Side-chain replacements in a nanobody against a bacterial ribosome recycling factor domain-containing protein

The target, a ribosome recycling factor domain-containing protein: MESTIESLKRDLSTIHAGRVSPSMLDNVKVDYYGNPSPINQVANISTPEPQLLAISPWEKKMIKEIERSLQAANLGFSISNDGNIIRAVTPPFTEKRDVKIM

The starting nanobody (VHH): QVQLQESGGGLVEAGGSLRLSCLGSGLESSIEFNGWFRQAPGKEREFVASINWEMGFFNYADSVKGRFTISRDNAKNTVYLQMSSLKPEDTAVYYCAGNDSTWTPVWGQGTQVTVSS

Computed backbone of the complex, before any changes:
């Protein structure tokens, strides 16, 4: 009984401290010369920081199409585009807003 | 400034093999990603293979999986594309790609691969 309760508490803590992964974008498709292509075939995806996915297009002209596809996927990222790279940021988990729970 | 130069293209019979090389020069510390693309006459450029060296993440187009392998020799600042079981439809100009320190894509001039039936 107690080990089950401790496992649940640990899982809840892990959920609040999650780290992004390029695999979160596995189902995103980008129109590449008229063909839906996996985003990882039109851009490089990295995680420079725990809550940041950096998307670097192989072809600069694709950056707007990649941005549009990311926004349409509606994955809960805050998307910014500086003309060279797209940054997809998860908001901090609501841990700070839910601090009253502690 | 980072510059990429492909080599190793040529004429090969169907079923044969070639290894393409991509030599990088310039700011060595900025290249985290490498990729290969190709463009056949009258067709749009298409993705072939890529690697993120830090994450060890490989990616291949379905049309080349099991036949092509991307690799790198860091000491020589050279990226390779080992191509085997070549088919006439693999005939194209092959381009090497990478990025500089500002994540700006850098492309080589291309090397012709011709596969005869």
């Amino acid at each position: 009984m107690e080990s089950t309760i401790e496992s649940l508490k640990r899982d809840l803590s892990t959920i609040h401290a999650g780290r992004v992964s390029p695999s979160m974008l596995d189902n995103v498709k980008v129109d590449y010369y008229g063909n839906p292509s996996p985003i990882n075939q039109v851009a490089n995806i990295s995680t420079p920081e725990p809550q940041l996915l950096a998307i670097s297009p192989w072809e600069k002209k694709m950056i707007k199409e990649i941005e549009r596809s990311l926004q349409a996927a509606n994955l809960g990222f805050s998307i910014s585009n500086d003309g060279n790279i797209i940054r997809a940021v998860t908001p901090p988990f609501t841990e700070k807003r839910d601090v009253k729970i502690m | 400034q980072v510059q990429l130069q492909e080599s190793g293209g040529g004429l090969v019979e169907a079923g044969g093999s070639l290894r393409l090389s991509c030599l990088g020069s310039g700011l060595e510390s900025s290249i985290e990603f490498n990729g290969w693309f190709r463009q056949a006459p009258g067709k749009e450029r298409e993705f072939v293979a890529s690697i993120n060296w830090e994450m060890g993440f490989f990616n291949y187009a379905d049309s080349v999986k099991g036949r092509f392998t991307i690799s790198r020799d860091n000491a020589k600042n050279t990226v390779y594309l080992q191509m085997s079981s070549l088919k006439p439809e693999d005939t194209a100009v092959y381009y090497c790609a990478g990025n500089d320190s500002t994540w700006t894509p850098v492309w080589g001039q291309g090397t012709q691969v011709t596969v005869s039936s």

The site centred on target W58, which lay against nanobody F33, F37, S50, A97, P105 and W107. Nearby, CDR1 met target N44, CDR2 reached target P22, N40 and T47, and CDR3 covered target S56, K60 and I85. Numbering is sequential along each chain, not by an antibody scheme. All structures and binding outcomes were computed, and none was measured. Each variant was built on and compared with the best design so far, the reference.

The first variant was N59→L/P105→Y. N59 had hydrogen-bonded to target N40, and P105 had rested against target W58 and K60. Predicted affinity fell sharply. No reliable pose emerged, but a lost hydrogen bond or crowding by tyrosine could have been responsible.

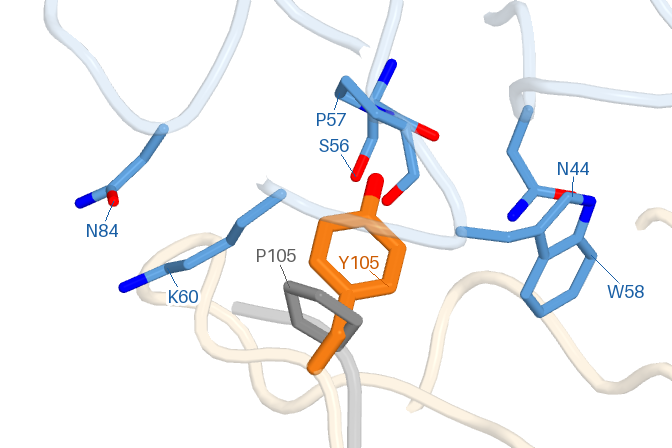
P105→Y laid onto the earlier design's pose near target W58 and K60, with the old side chain gray, the new one orange and target residues blue. Each close-up shows one of several predicted models, with close polar atoms joined by dashes; only those that persist from model to model count as bonds in the text.

In S50→T/G98→P/T104→S, S50 had packed against target W58, G98 had grazed it, and T104 had grazed target K60. The modelled interaction got much weaker. The complex could not be placed with confidence; proline may have distorted CDR3, though its effect was not isolated.

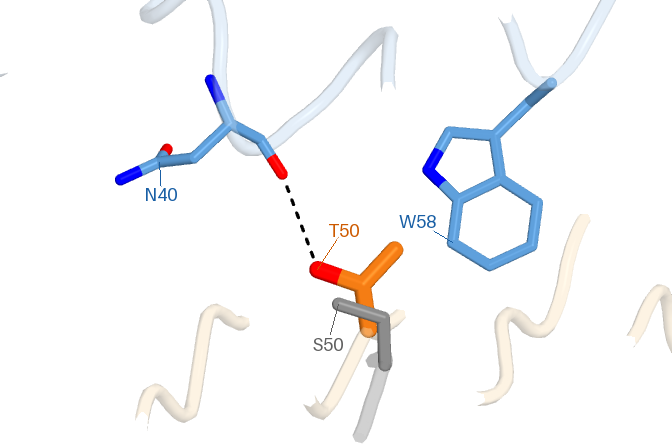
S50→T beside target N40 and W58.

N52→D changed a CDR2 residue in light contact with target I45 and S46. Predicted affinity rose, and this became the reference. D52 only brushed target I45, while nanobody N99 gained a hydrogen bond to target S56, and S50 and P105 lost their packing on target W58 and K60, respectively. The benefit may have been indirect.

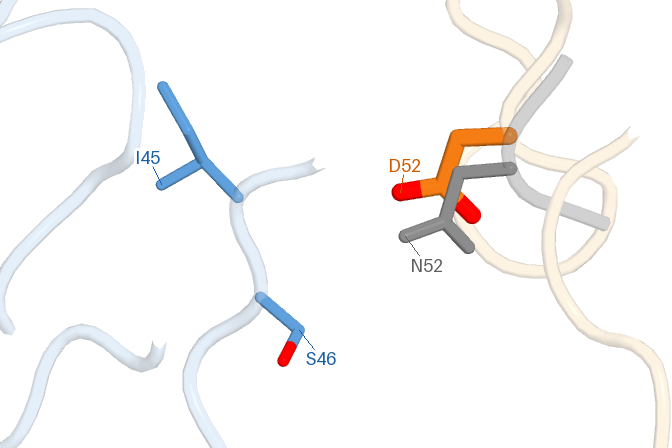
N52→D beside target I45 and S46.

N34→L replaced a CDR1 residue at the edge of target W58. It underperformed badly in silico. With no dependable pose, contacts could not explain why.

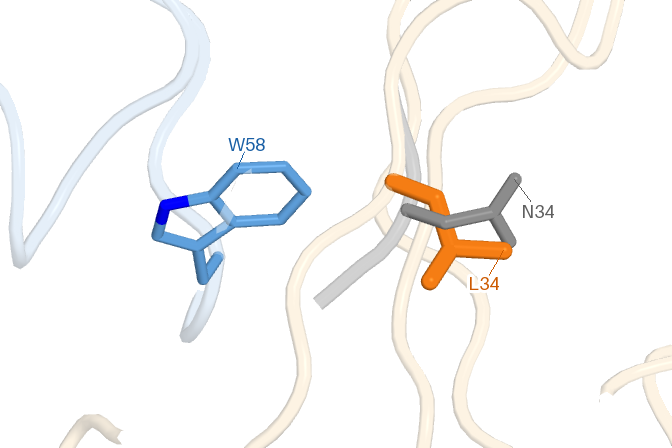
N34→L beside target W58.

Next came F33→W/F57→Y/N59→Q. F33 had packed against target N44 and W58, while F57 had skimmed target N40 and N59 had hydrogen-bonded to it. The set was predicted to weaken binding greatly. The pose was uncertain, perhaps because all three side chains had grown.

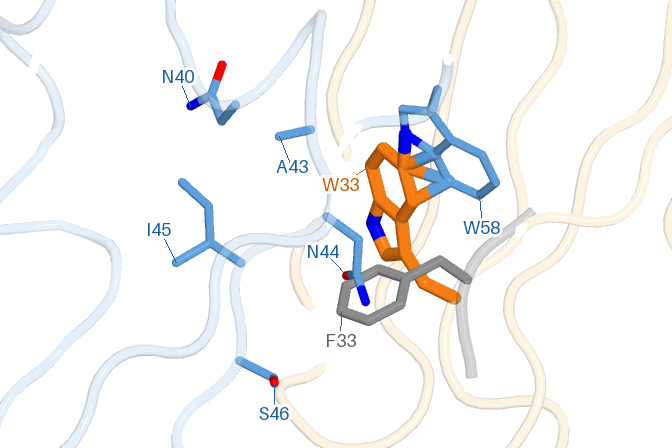
F33→W among target N40, N44 and W58.

S50→T/S101→Y altered one serine lightly touching target N40 and W58 and another with no consistent partner. Predicted affinity dropped steeply, and no convincing pose formed. Both variants carrying T50 had now fared poorly, which cast suspicion on its branched side chain without isolating it.

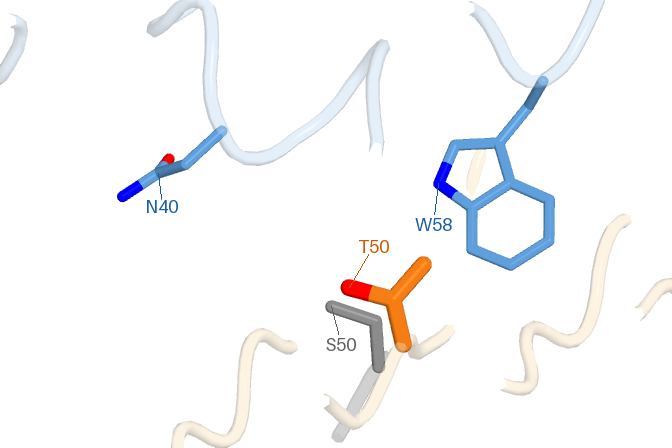
S50→T near target N40 and W58.

F33→K/S101→G replaced the ring lying against target N44 and W58, along with that unengaged serine. The modelled interaction became far weaker. K33 kept contact with target N44 but lost W58, and G101 found no partner. A charge was probably unwelcome beside the indole.

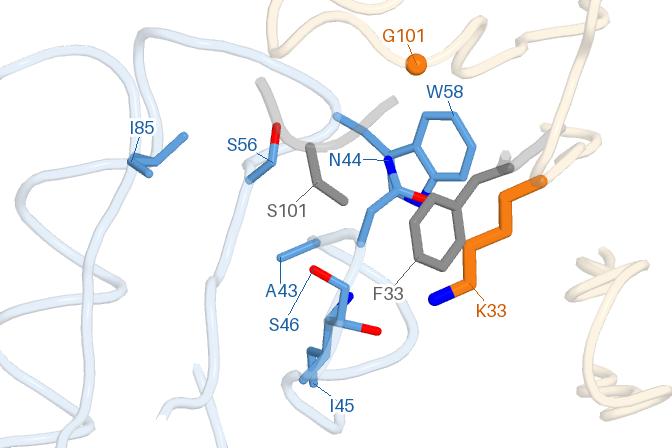
F33→K/S101→G with target N44, W58 and I85.

In E32→G/F57→L/N59→S, E32 had grazed target S46, F57 had grazed target N40, and N59 had hydrogen-bonded to N40. This variant underperformed by a wide margin in silico. Its pose was unresolved, although serine may have been too short to reach target N40.

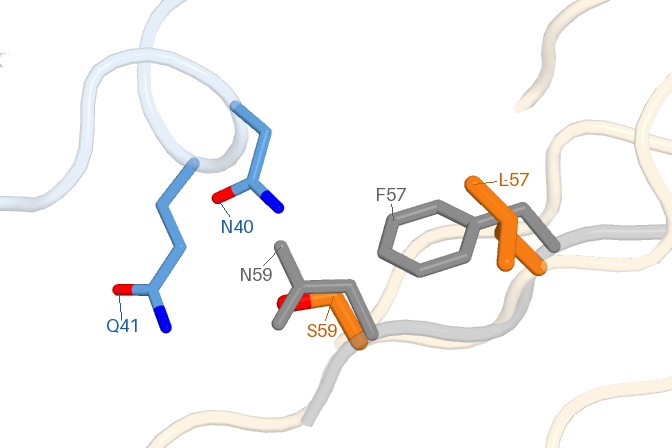
F57→L/N59→S beside target N40 and Q41.

F33→A/M55→L/N99→M spanned all three CDRs. F33 had contacted target N44 and W58, M55 by now had no stable contact, and N99 had hydrogen-bonded to target S56. Predicted affinity rose, and all three were carried forward. A33 kept both contacts, L55 met target P22, and M99 lay against target S56 and W58. Nanobody D52 gained a hydrogen bond to target N44, and P105 regained target K60. A smaller residue at 33 may have made room for methionine to cover the indole.

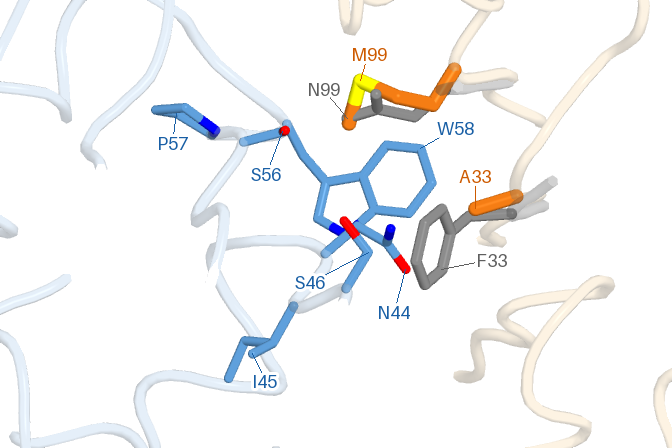
F33→A/N99→M around target N44, S56 and W58.

Within CDR3, T102→D/W103→G changed a threonine without a regular partner and a tryptophan packed against target P48, S56 and I85. The pair outperformed the reference in silico and took its place. The D102 backbone hydrogen-bonded to target N84, G103 made only glancing contacts, and M99 also reached target N44. Glycine's flexibility perhaps let the loop settle enough to offset the lost ring.

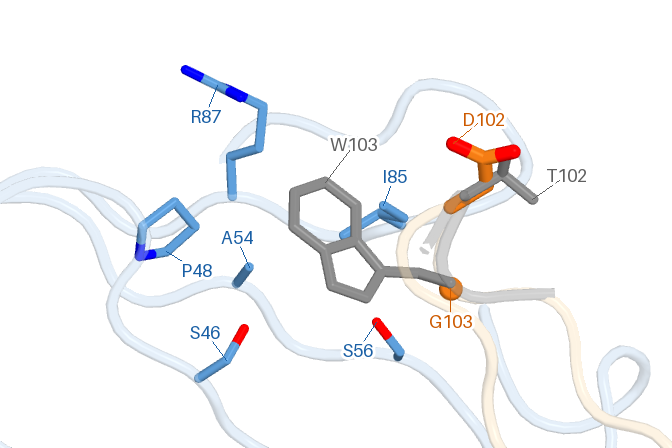
T102→D/W103→G near target P48, S56 and I85.

In A33→K/D52→N/L55→T, A33 had touched target N44 and W58, D52 had hydrogen-bonded to target N44, and L55 had covered target P22. Predicted affinity fell a long way. K33 again missed target W58, N52 lacked the hydrogen bond, and neither T55 nor F57 packed against target P22. Lost hydrophobic contact plausibly contributed.

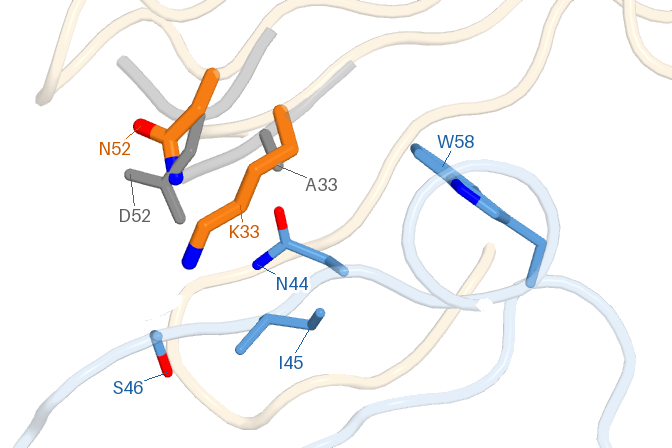
A33→K/D52→N beside target N44 and W58.

N34→L/T104→D involved two peripheral residues, N34 near target W58 and T104 near target K60 and N84. The modelled interaction got weaker. L34 remained peripheral, while D104 and the G103 backbone hydrogen-bonded to target N84 and K60, respectively. D52 lost its bond to target N44, which may have outweighed those gains.

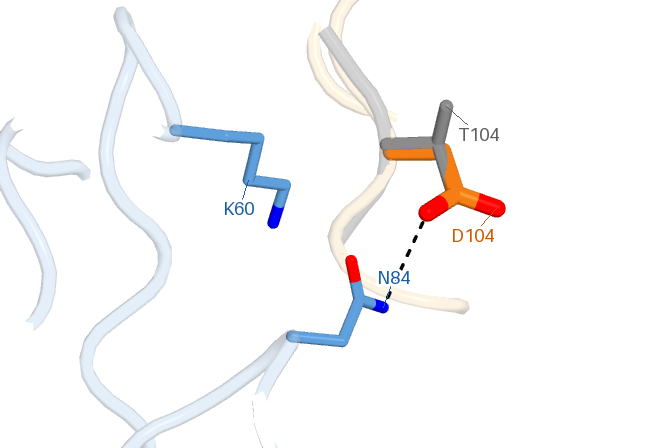
T104→D with target K60 and N84.

N59→H/M99→L/P105→M replaced the hydrogen-bond partner of target N40, the methionine on target N44, S56 and W58, and the proline on target W58 and K60. It was predicted to weaken binding severely. H59 touched target N40 without bonding, L99 lost target N44, and W107 lost its bond to the target W58 backbone. New contacts from M105 to target E59 and from nanobody R45 to target Y32 apparently did not compensate.

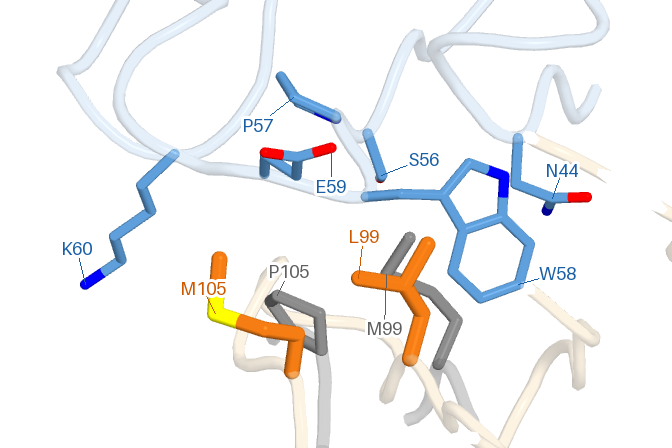
M99→L/P105→M around target S56, W58, E59 and K60.

N34→L was then tried alone on the current reference, where N34 still only brushed target W58. Predicted affinity fell markedly. L34 brushed it too, but neighbouring A33 lost its packing there. Leucine may have disturbed the base of CDR1, though the contacts explained little.

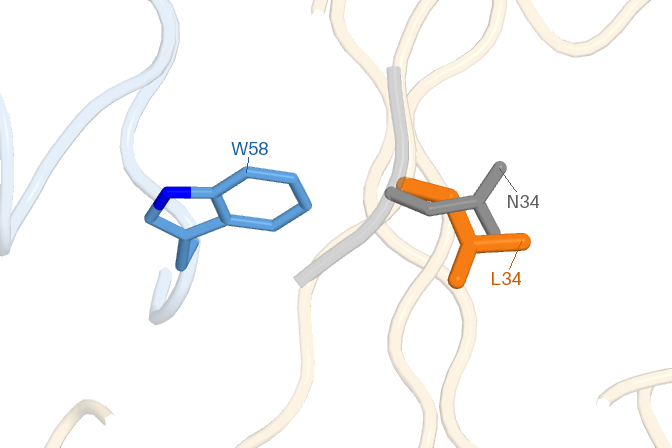
N34→L next to target W58.

In A33→S/N34→S/N59→Q, A33 had sat against target N44 and W58, N34 had bordered W58, and N59 had bonded to target N40. The variant underperformed in silico. S33 hydrogen-bonded to target N44 and kept W58, and S34 stayed marginal. However, D52 and Q59 lacked the reference's hydrogen bonds and F57 left target P22, probably a poor trade.

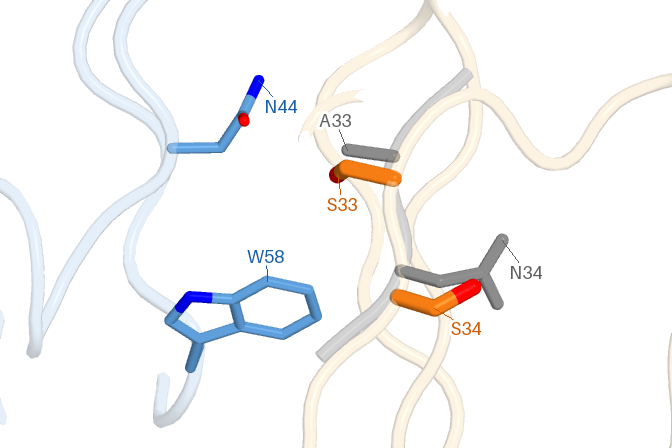
A33→S/N34→S beside target N44 and W58.

T104→D by itself replaced the threonine skimming target K60 and N84. The modelled interaction weakened greatly. D104 formed a salt bridge with target K60 and the R45 backbone bonded to target Y32, but A33 lost its packing on target W58. The ion pair may not have repaid the cost of shedding water. Why this replacement and N34→L each cost more alone than together was unclear.

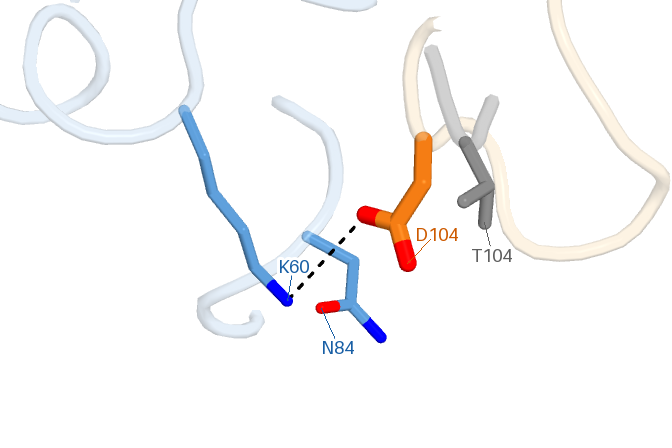
T104→D near target K60 and N84.

In E32→Y/F57→I/S101→R, only F57 had held a steady contact, with target P22. The combination was predicted to strengthen binding and became the reference. Nanobody Y32 hydrogen-bonded to target N44, I57 kept target P22, and R101 grazed target I85. The new bond may have helped, offsetting packing lost by A33 on target W58 and by M99 on target N44.

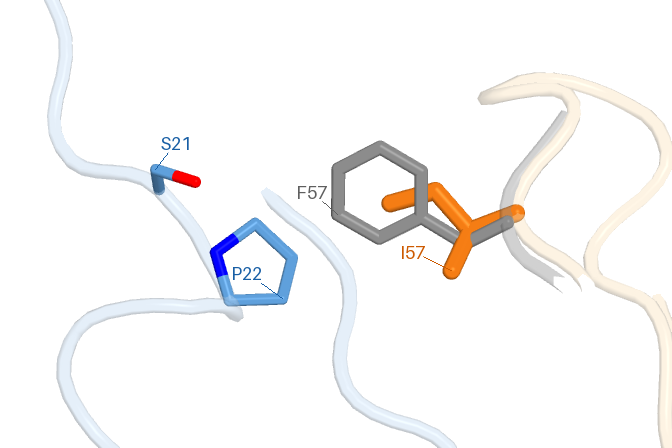
F57→I beside target S21 and P22.

In D52→N/T104→A/P105→I, D52 had bonded to target N44, T104 had brushed target N84, and P105 had lain against target W58 and K60. Predicted affinity fell. N52 hydrogen-bonded to target N44, I45 and S46, and nanobody Y32, A33 and M99 gained contacts. Yet A104 had no steady partner, I105 lost target K60 and D102 lost its bond to target N84, suggesting that the CDR3 losses mattered more.

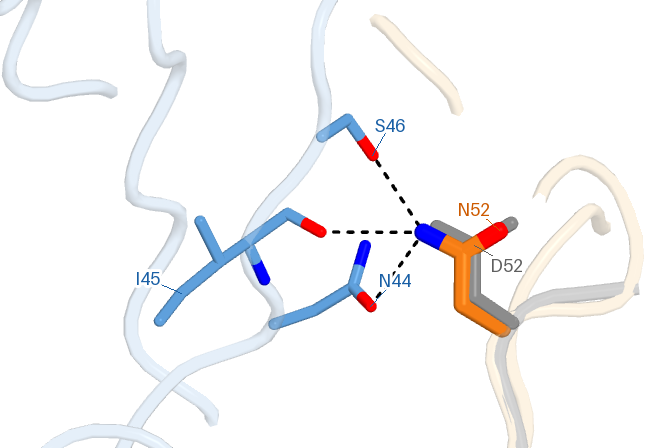
D52→N beside target N44, I45 and S46.

Y32→H/D52→T/A97→W replaced both hydrogen-bond partners of target N44 and an alanine against target W58. It underperformed heavily in silico. No trustworthy pose was found; tryptophan may not have fitted in the alanine's space.

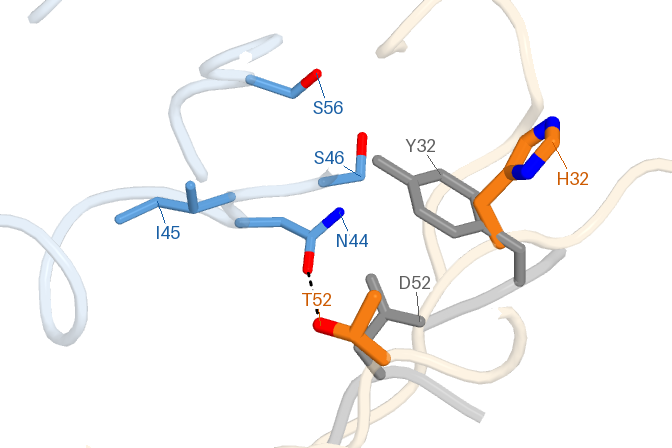
Y32→H/D52→T near target N44, I45 and S46.

The best design carried E32→Y/F33→A/N52→D/M55→L/F57→I/N99→M/S101→R/T102→D/W103→G. Its predicted affinity was far above that of the start, and its interface was modelled with confidence.

Its sequence: QVQLQESGGGLVEAGGSLRLSCLGSGLESSIYANGWFRQAPGKEREFVASIDWELGIFNYADSVKGRFTISRDNAKNTVYLQMSSLKPEDTAVYYCAGMDRDGTPVWGQGTQVTVSS

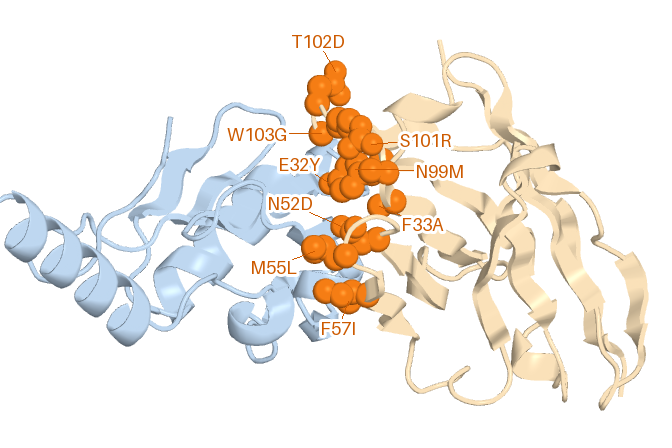
The whole final complex, with the target pale blue, the nanobody pale orange and side chains that differ from the start as orange spheres.

The predictions favored a hydrophobic enclosure for target W58, built from nanobody F37, a small A97, a flexible M99, P105 and W107, which also hydrogen-bonded to its backbone. Around it they favored polar partners: nanobody Y32 and D52 for target N44, N59 for target N40, and the D102 backbone for target N84. Nonpolar I57 covered target P22, and framework E44 and F47 lay against target Y33 and Q41. Small residues suited nanobody positions 33 and 103, although among the retained replacements only N52→D was tested alone.

The predictions argued against N34→L and T104→D, each unfavorable by itself. Less directly, since these always came with other replacements, they disfavored lysine at nanobody position 33, threonine at 50, and every tested change to N59 or P105. An extra hydrogen bond or salt bridge did not reliably raise predicted affinity when existing contacts were lost along the way.